The target was a KTSC domain-containing protein from Fusobacterium, possibly one domain of a longer chain. The site on it centred on a helical stretch and the loop that follows, bordered by nearby strands and a second helix.

Target sequence: MDNIFLKNLDSELLKHLEYIPDKNILVVTFQNNNEYLYENVTSEIFETLKTAKSNPLYEYSYGKCFHRLIRSFPDVYIFHKIG

The binder was an antibody Fv, which started as: VH: QVQLQESGPGLVKPSETLSLTCTVSGGSVGSEGVALGWIRQPPGKGLEWIGSIIPDGITVYNPSLKSRVTISVDTSKNQFSLKMNSMTAADTAVYYCARVGVTSSSSRRSSEYKNRRYWGQGTLVTVSS VL: QSALTQPPSVSGAPGQRVAISCTGSSANTGQLLYVHWYQQLPRTAPKLLIYGKDKRPSGVPDRFSGSQSGTSASLVITGLQPEDEADYFCQSLDPKLVMKVFGTGTKVTVL

Numbering runs sequentially along each chain, not by an antibody scheme. Binder residues are labelled heavy or light, and unlabelled residues belong to the target. All structures were models, and every effect on binding was predicted from those modelled interfaces rather than measured.

At the start, CDR-H2 lay against the helical residues H67, R68, R71 and S72, while CDR-L3 covered F73, V76, Y77 and I45. Heavy R117 and light K100 both formed salt bridges with D75. A script chose the mutations, applying each set to the best design so far.

## Round 1: CDR-H2 and CDR-L3

Heavy I54→K/D56→L with light L93→H/K100→Y left predicted affinity about unchanged, and the starting design was kept. Heavy K54 put a positive charge beside R71, and heavy L56 gave up the aspartate's salt bridge to R71 and hydrogen bond to H67. However, light H93 preserved the leucine's packing and added a hydrogen bond to Y77, while light Y100 held D75 by a hydrogen bond instead of a salt bridge. New heavy-chain contacts with D75 and F79 may have helped offset the losses.

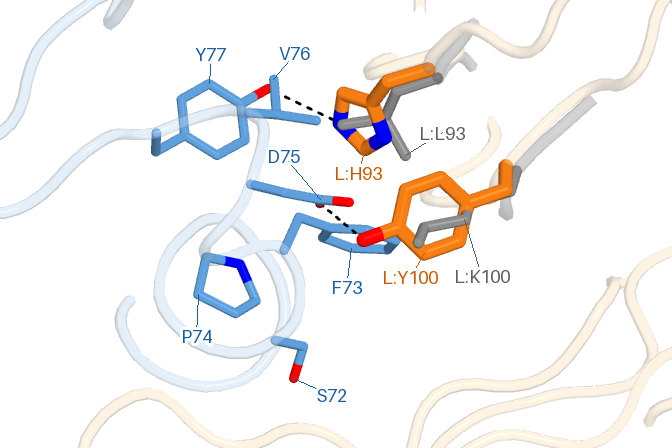
Light L93→H/K100→Y beside F73, D75, V76 and Y77, with old side chains gray, new ones orange and target residues blue. Dashes in these pictures mark polar contacts in a single prediction; the description keeps to bonds found in a majority of the models.

## Round 2: An acid and two aromatics

With heavy I54→D/K114→Y and light L93→W, predicted affinity fell sharply. Heavy D54 traded packing on R71 and S72 for a hydrogen bond to H67, and heavy Y114 newly reached I78. Light W93 still met V76 and Y77 but lost F73, suggesting that the bulky ring fitted this hydrophobic patch less well than leucine.

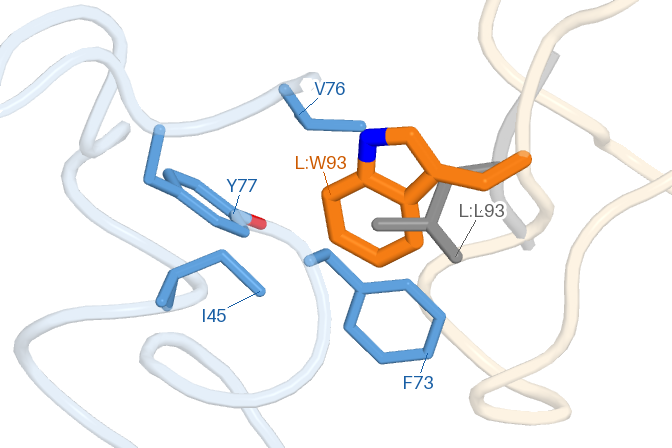
Light L93→W with I45, F73, V76 and Y77.

## Round 3: Two tryptophans

Heavy Y113→W and light P95→W were predicted to improve binding, and both were carried forward. In CDR-H3, heavy W113 packed on I78, where the tyrosine had made no stable contact. In CDR-L3, light W95 lay across E44 and I45, whereas proline had reached only I45. The broad rings probably buried more surface at the edges of the site, although this round could not divide the credit.

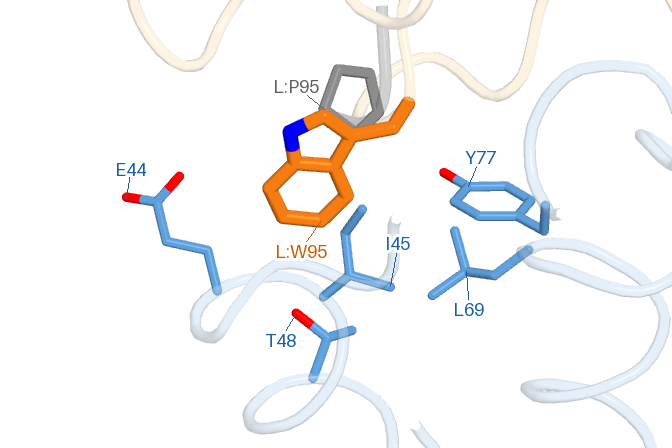
Light P95→W near E44, I45, T48 and L69.

## Round 4: Across the heavy-chain loops

Computed binding held level after heavy G33→R/S52→G/S104→G/S106→L, so none was kept. Heavy R33 turned a glancing contact into packing on F79 and a hydrogen bond to its backbone, and heavy L106 made a backbone hydrogen bond with K81. The two glycines removed only marginal contacts. Meanwhile, heavy I54 and D56 let go of H67, which may have cancelled the gains.

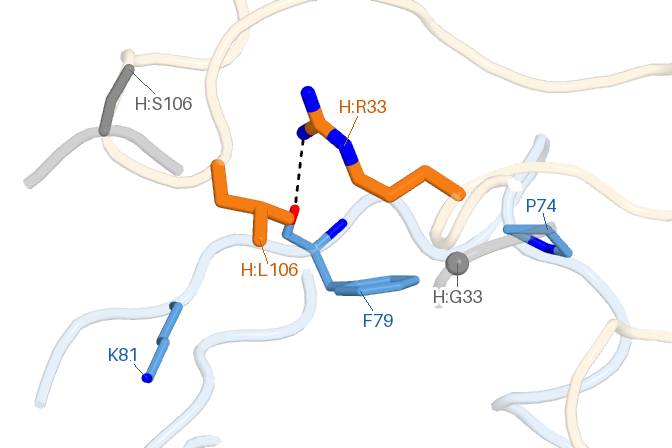
Heavy G33→R/S106→L with P74, F79 and K81.

## Round 5: CDR-H2, CDR-H3 and CDR-L1

Heavy V60→R/S104→T/S111→G with light Y34→H was predicted to be severely damaging. Heavy V60 had packed on R68 and S72; arginine lost that fit and set like charges close together at R68. Light H34 hydrogen-bonded to N40 but gave up the tyrosine's packing on N40, V76 and I78. Either change could have been costly, whereas the CDR-H3 mutations altered only faint contacts.

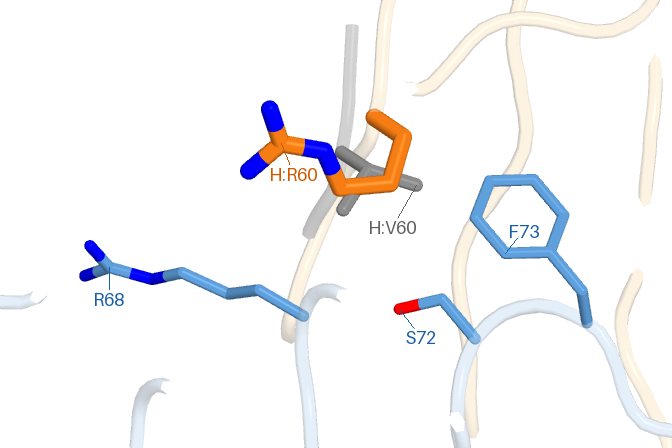
Heavy V60→R beside R68, S72 and F73.

## Round 6: Within CDR-H3

Heavy V102→T/S104→Q/R108→F was predicted to be tolerated but brought no gain, and was set aside. Heavy T102 packed on P74 and F79, and heavy Q104 on H80, where the old residues had only grazed the target. Heavy F108, like the arginine, found no steady partner, and heavy V100 lost D75. Extra contacts alone did not raise predicted affinity.

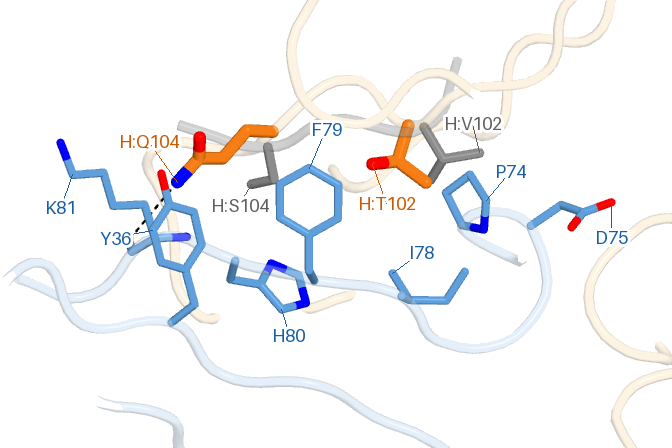
Heavy V102→T/S104→Q near P74, F79 and H80.

## Round 7: Side-chain size in the heavy chain

Computed binding went down with heavy A35→L/I54→G/S104→G/R108→H. Heavy L35 added S72 to the alanine's contact with P74, but heavy G54 gave up all packing on H67, R71 and S72. Neither heavy G104 nor heavy H108 engaged the target, and heavy V100 again lost D75. Stripping the side chain from heavy 54 or crowding heavy 35 might explain the decline.

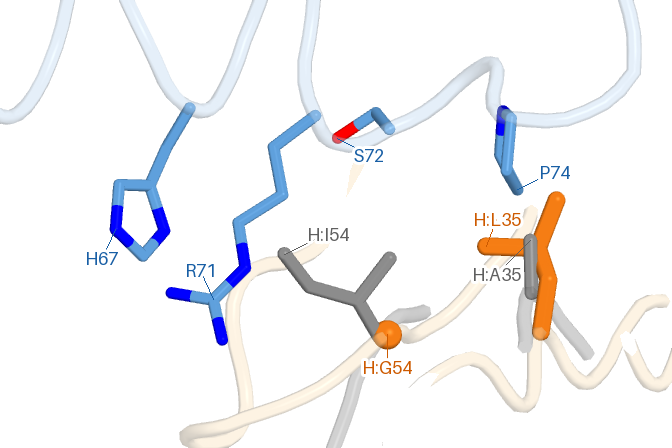
Heavy A35→L/I54→G with H67, R71, S72 and P74.

## Round 8: CDR-H3 and CDR-L1

Predicted affinity rose with heavy S104→L/R108→G/S111→R and light T29→I, giving a new best design so far. Heavy L104 packed on F79, which serine had only brushed. Heavy G108 formed a backbone hydrogen bond with K81, where arginine had no stable contact, and heavy S110 gained hydrogen bonds to F79 and H80. Glycine's flexibility may have let the loop settle along this strand. Heavy R111 and light I29 made no lasting contact, and some contacts with H67 and N40 were lost.

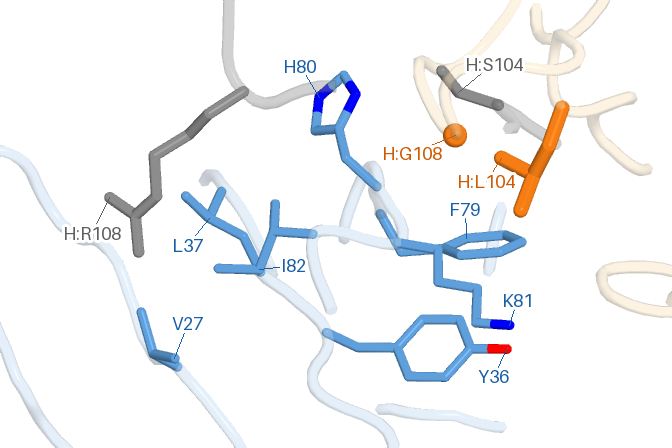
Heavy S104→L/R108→G beside F79, H80 and K81.

## Round 9: Within CDR-H2

Heavy I54→M/I58→W made little difference to computed binding and was not adopted. Heavy M54 packed on S72 instead of R71. Heavy W58 kept the isoleucine's contact with H67, added R68 and hydrogen-bonded to S72. However, heavy V60 lost R68, and packing on Y36 and F79 lapsed, so contacts seemed to be redistributed more than gained.

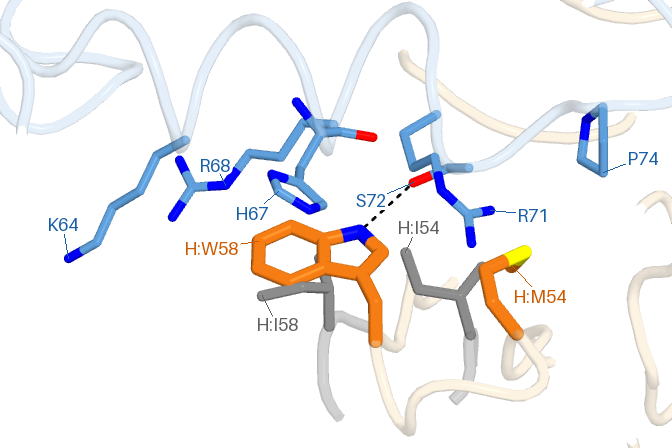
Heavy I54→M/I58→W along H67, R68, R71 and S72.

## Round 10: CDR-H2 and CDR-H3

After heavy I58→A/V60→F/G108→T/K114→S, predicted affinity decreased steeply, and the binder shifted on the target. Heavy A58 lost H67, and heavy F60 met R71, S72 and P74 instead of the valine's R68, S72 and F73. Heavy T108 lost the backbone bond to K81, and the bonds from heavy S110 went too; heavy 114 had no stable contact either way. Both loops were disturbed, so no single mutation could be blamed.

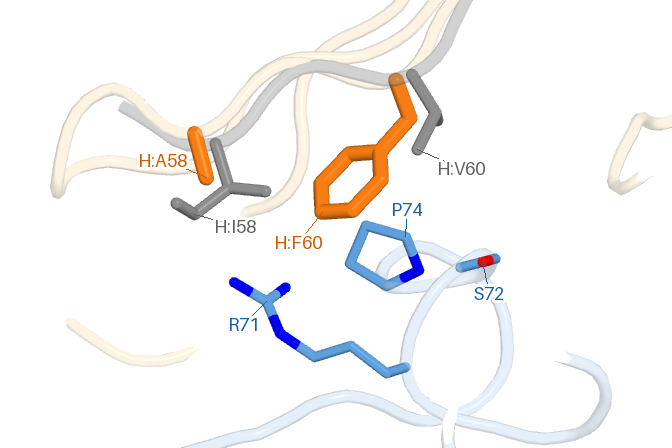
Heavy I58→A/V60→F near R71, S72 and P74, with the old binder overlaid on the new pose.

## Round 11: Earlier residues revisited

Heavy G108→R/W113→Y with light W95→P restored three starting residues and was predicted to impair binding greatly. No reliable binding arrangement emerged, so new contacts could not be read. Previously, heavy G108 had bonded to K81 and light W95 had covered E44 and I45, while heavy W113 had no steady contact in that model. The first two reversions were therefore the likelier causes.

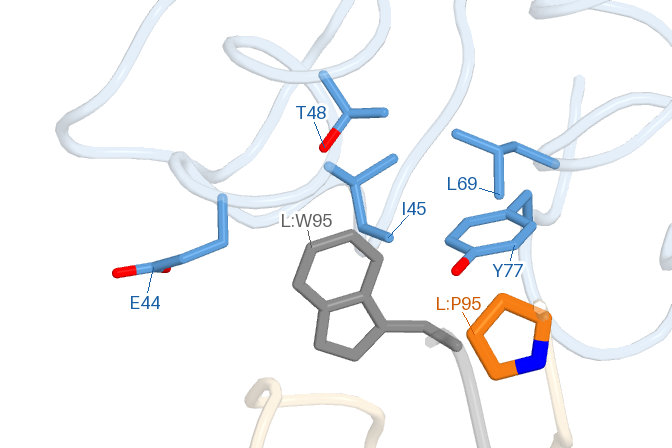
Light W95→P with E44, I45, T48 and L69.

## Round 12: Heavy 60 and 108

Computed binding went far down with heavy V60→D/G108→F. Heavy D60 formed a salt bridge with R68 but lost the valine's packing on S72 and F73. Heavy F108 packed on L37, H80 and I82, yet the backbone bond to K81 and the heavy S110 bonds disappeared. An attractive charge pair and new aromatic packing apparently could not replace the earlier fit.

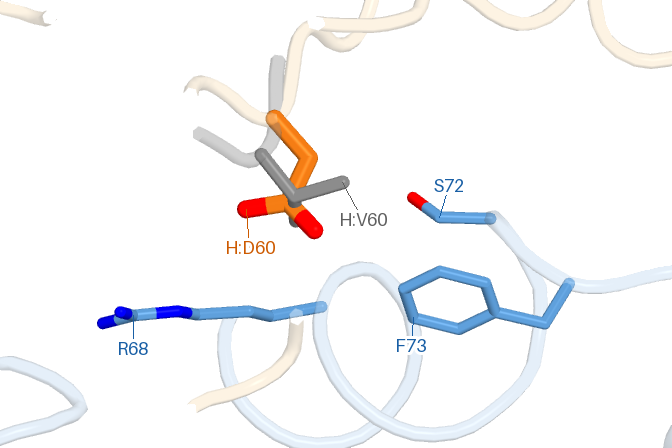
Heavy V60→D beside R68, S72 and F73.

## Round 13: Three asparagines and a tyrosine

Heavy A35→N/S52→N/R109→Y with light L32→N caused a large fall in predicted affinity. Heavy N35 kept P74 and bonded to the S72 backbone, while heavy N52 only skimmed S72 and F73. Heavy Y109 lost a faint contact with H80, and light N32 lost the leucine's packing on T42. Heavy V60 also left S72 and F73, perhaps displaced by the larger polar neighbours, and heavy G108 lost its bond to K81.

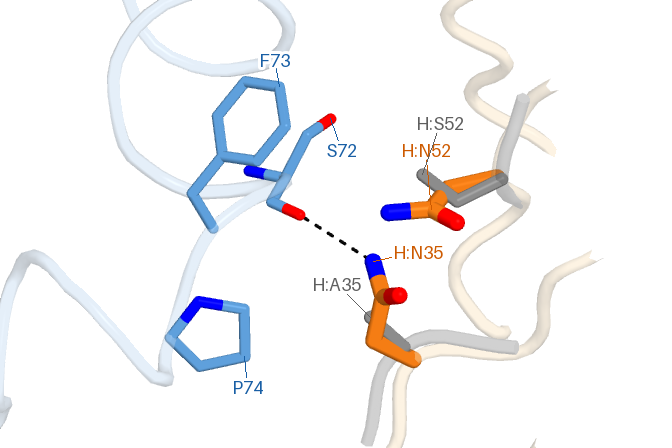
Heavy A35→N/S52→N near S72, F73 and P74.

## Round 14: Heavy 58 and light 93

Heavy I58→Y with light L93→W was predicted to be strongly damaging. Heavy Y58 added R68 to its H67 contact, and light W93 added I45 while keeping F73, V76 and Y77. These contacts did not explain the result. Still, both designs containing light W93 fared poorly, whereas the larger heavy W58 had been tolerated in round 9, hinting at limited room at light 93.

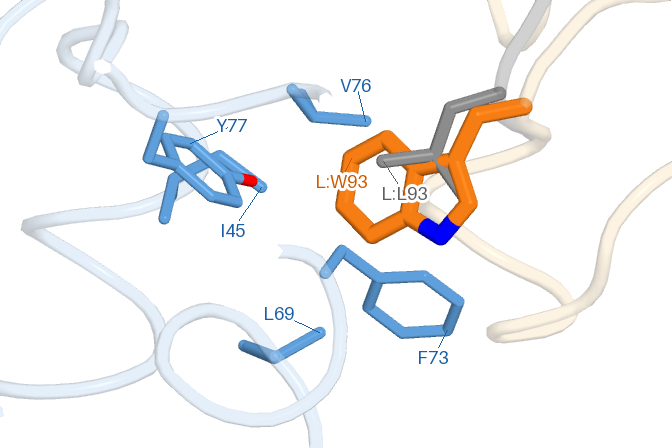
Light L93→W among I45, L69, F73, V76 and Y77.

## Round 15: A serine and two charged residues

Predicted affinity increased with heavy G33→S/R116→E and light K100→R, and all three entered the best design so far. Light R100 kept the lysine's packing on F73 and salt bridge with D75, which its flat guanidinium group may have suited better. Heavy S33 still only grazed P74 and F79, and heavy 116 remained without a stable contact. Elsewhere, heavy E32 exchanged Y36 for a backbone hydrogen bond to R71, heavy V102 moved from F79 to I78, and heavy K66 came near the like-charged R68. The source of the gain remained unclear.

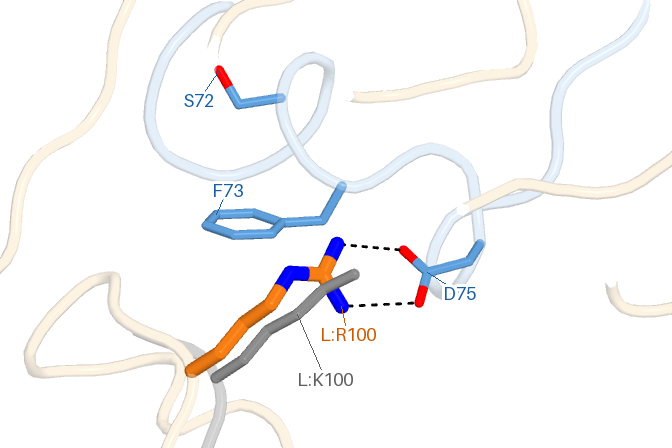
Light K100→R with S72, F73 and D75.

## Round 16: Heavy 54 and 113

Heavy I54→A/W113→Y was predicted to be neutral, and the best design so far stood. Heavy A54 lost most of the packing on R71 and S72. Heavy Y113 packed on I78 and H80 as tryptophan had, and added hydrogen bonds to E39 and H80. Unless the effects cancelled, neither isoleucine nor tryptophan was essential, which pointed toward light W95 as the larger contributor in round 3.

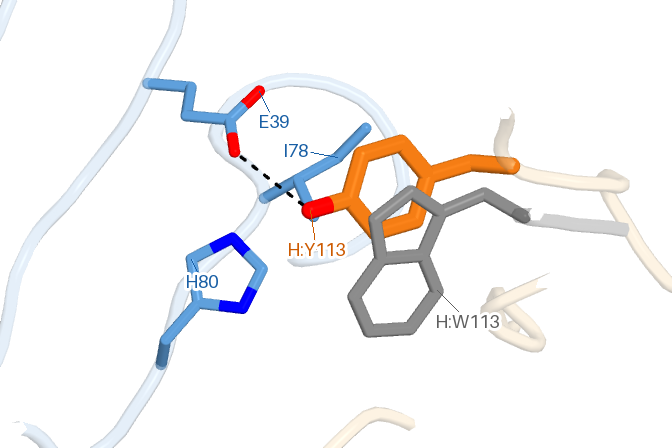
Heavy W113→Y beside E39, I78 and H80.

## Round 17: Four mutations in CDR-H2 and CDR-L3

Computed binding dropped steeply with heavy I54→Q/I58→P and light L93→E/R100→K, and the complex could not be modelled with confidence. Light E93 introduced a charge where leucine had covered F73, V76 and Y77, and proline at heavy 58 may have distorted the loop facing H67. These seemed likelier causes than the changes at heavy 54, which had accepted varied residues, or light 100, where lysine had previously paired with D75.

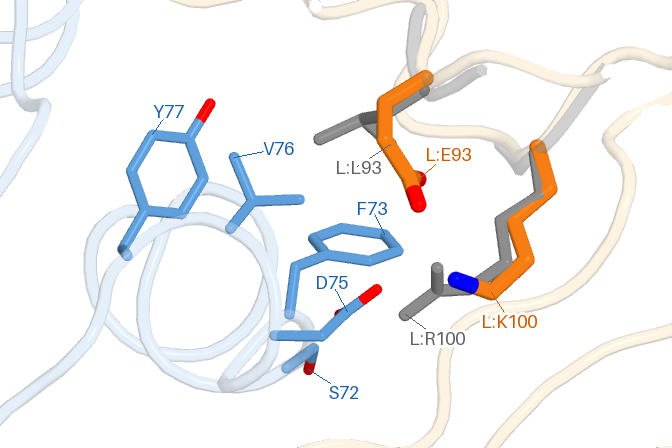
Light L93→E/R100→K near F73, D75, V76 and Y77, with the variant overlaid on the earlier design's pose.

## Round 18: The CDR1 loops

Heavy V34→P with light L32→A was predicted to impair binding severely. Light A32 lost the leucine's packing on N24 and N40, and heavy P34 lost a slight contact with P74, possibly also reshaping CDR-H1. Heavy D56 exchanged its R71 salt bridge for a hydrogen bond to H67. New hydrogen bonds from light Q31 to T42 and E44 evidently did not compensate.

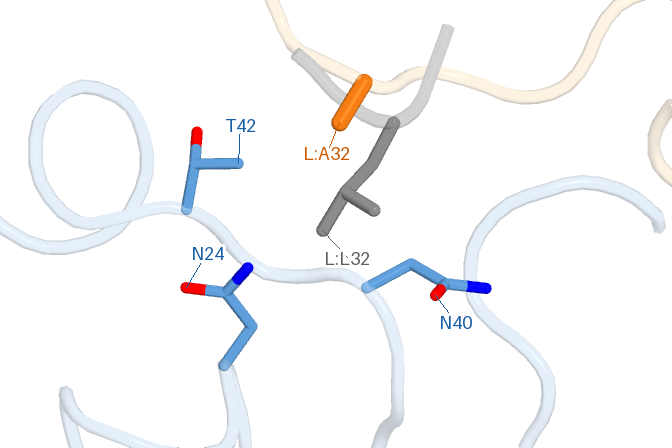
Light L32→A with N24, N40 and T42.

## The resulting design

The best design overall came from round 15, with a confidently modelled interface and predicted affinity far above that of the start. It carried heavy G33→S/S104→L/R108→G/S111→R/Y113→W/R116→E and light T29→I/P95→W/K100→R.

Its sequence was: VH: QVQLQESGPGLVKPSETLSLTCTVSGGSVGSESVALGWIRQPPGKGLEWIGSIIPDGITVYNPSLKSRVTISVDTSKNQFSLKMNSMTAADTAVYYCARVGVTLSSSGRSREWKNERYWGQGTLVTVSS VL: QSALTQPPSVSGAPGQRVAISCTGSSANIGQLLYVHWYQQLPRTAPKLLIYGKDKRPSGVPDRFSGSQSGTSASLVITGLQPEDEADYFCQSLDWKLVMRVFGTGTKVTVL

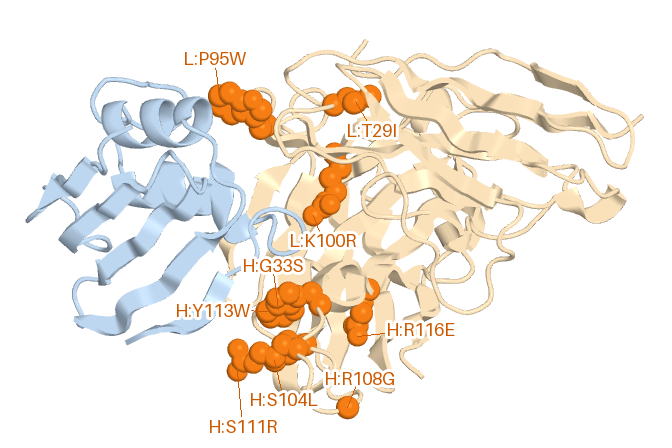
The whole final complex, with the target pale blue, the binder pale orange and side chains that differ from the start as orange spheres.

## What the target wanted

Since mutations came in groups, each preference was an inference. At the centre, the predictions favored medium-sized packing residues on F73, V76 and Y77: leucine at light 93, or possibly histidine, but not tryptophan or glutamate. They favored valine at heavy 60 against R68, S72 and F73, and alanine at heavy 35 against P74. Every design with a larger or charged residue at either position lost predicted affinity.

Around this centre, the predictions favored positive partners for D75 at heavy 117 and light 100, tryptophan at light 95 over E44, I45 and L69, and leucine at light 32 near N24 and N40. Either tryptophan or tyrosine served at heavy 113 against I78 and H80, and heavy 54 was fairly permissive. Once CDR-H3 had settled beside F79 to K81, glycine was favored at heavy 108, although its backbone bond was not among the final model's main contacts.

The changes to avoid were crowding or charging the central packing positions, trimming light L32, and introducing proline at heavy 34 or 58. A new salt bridge or hydrogen bond was no assurance of higher predicted affinity when it displaced existing packing.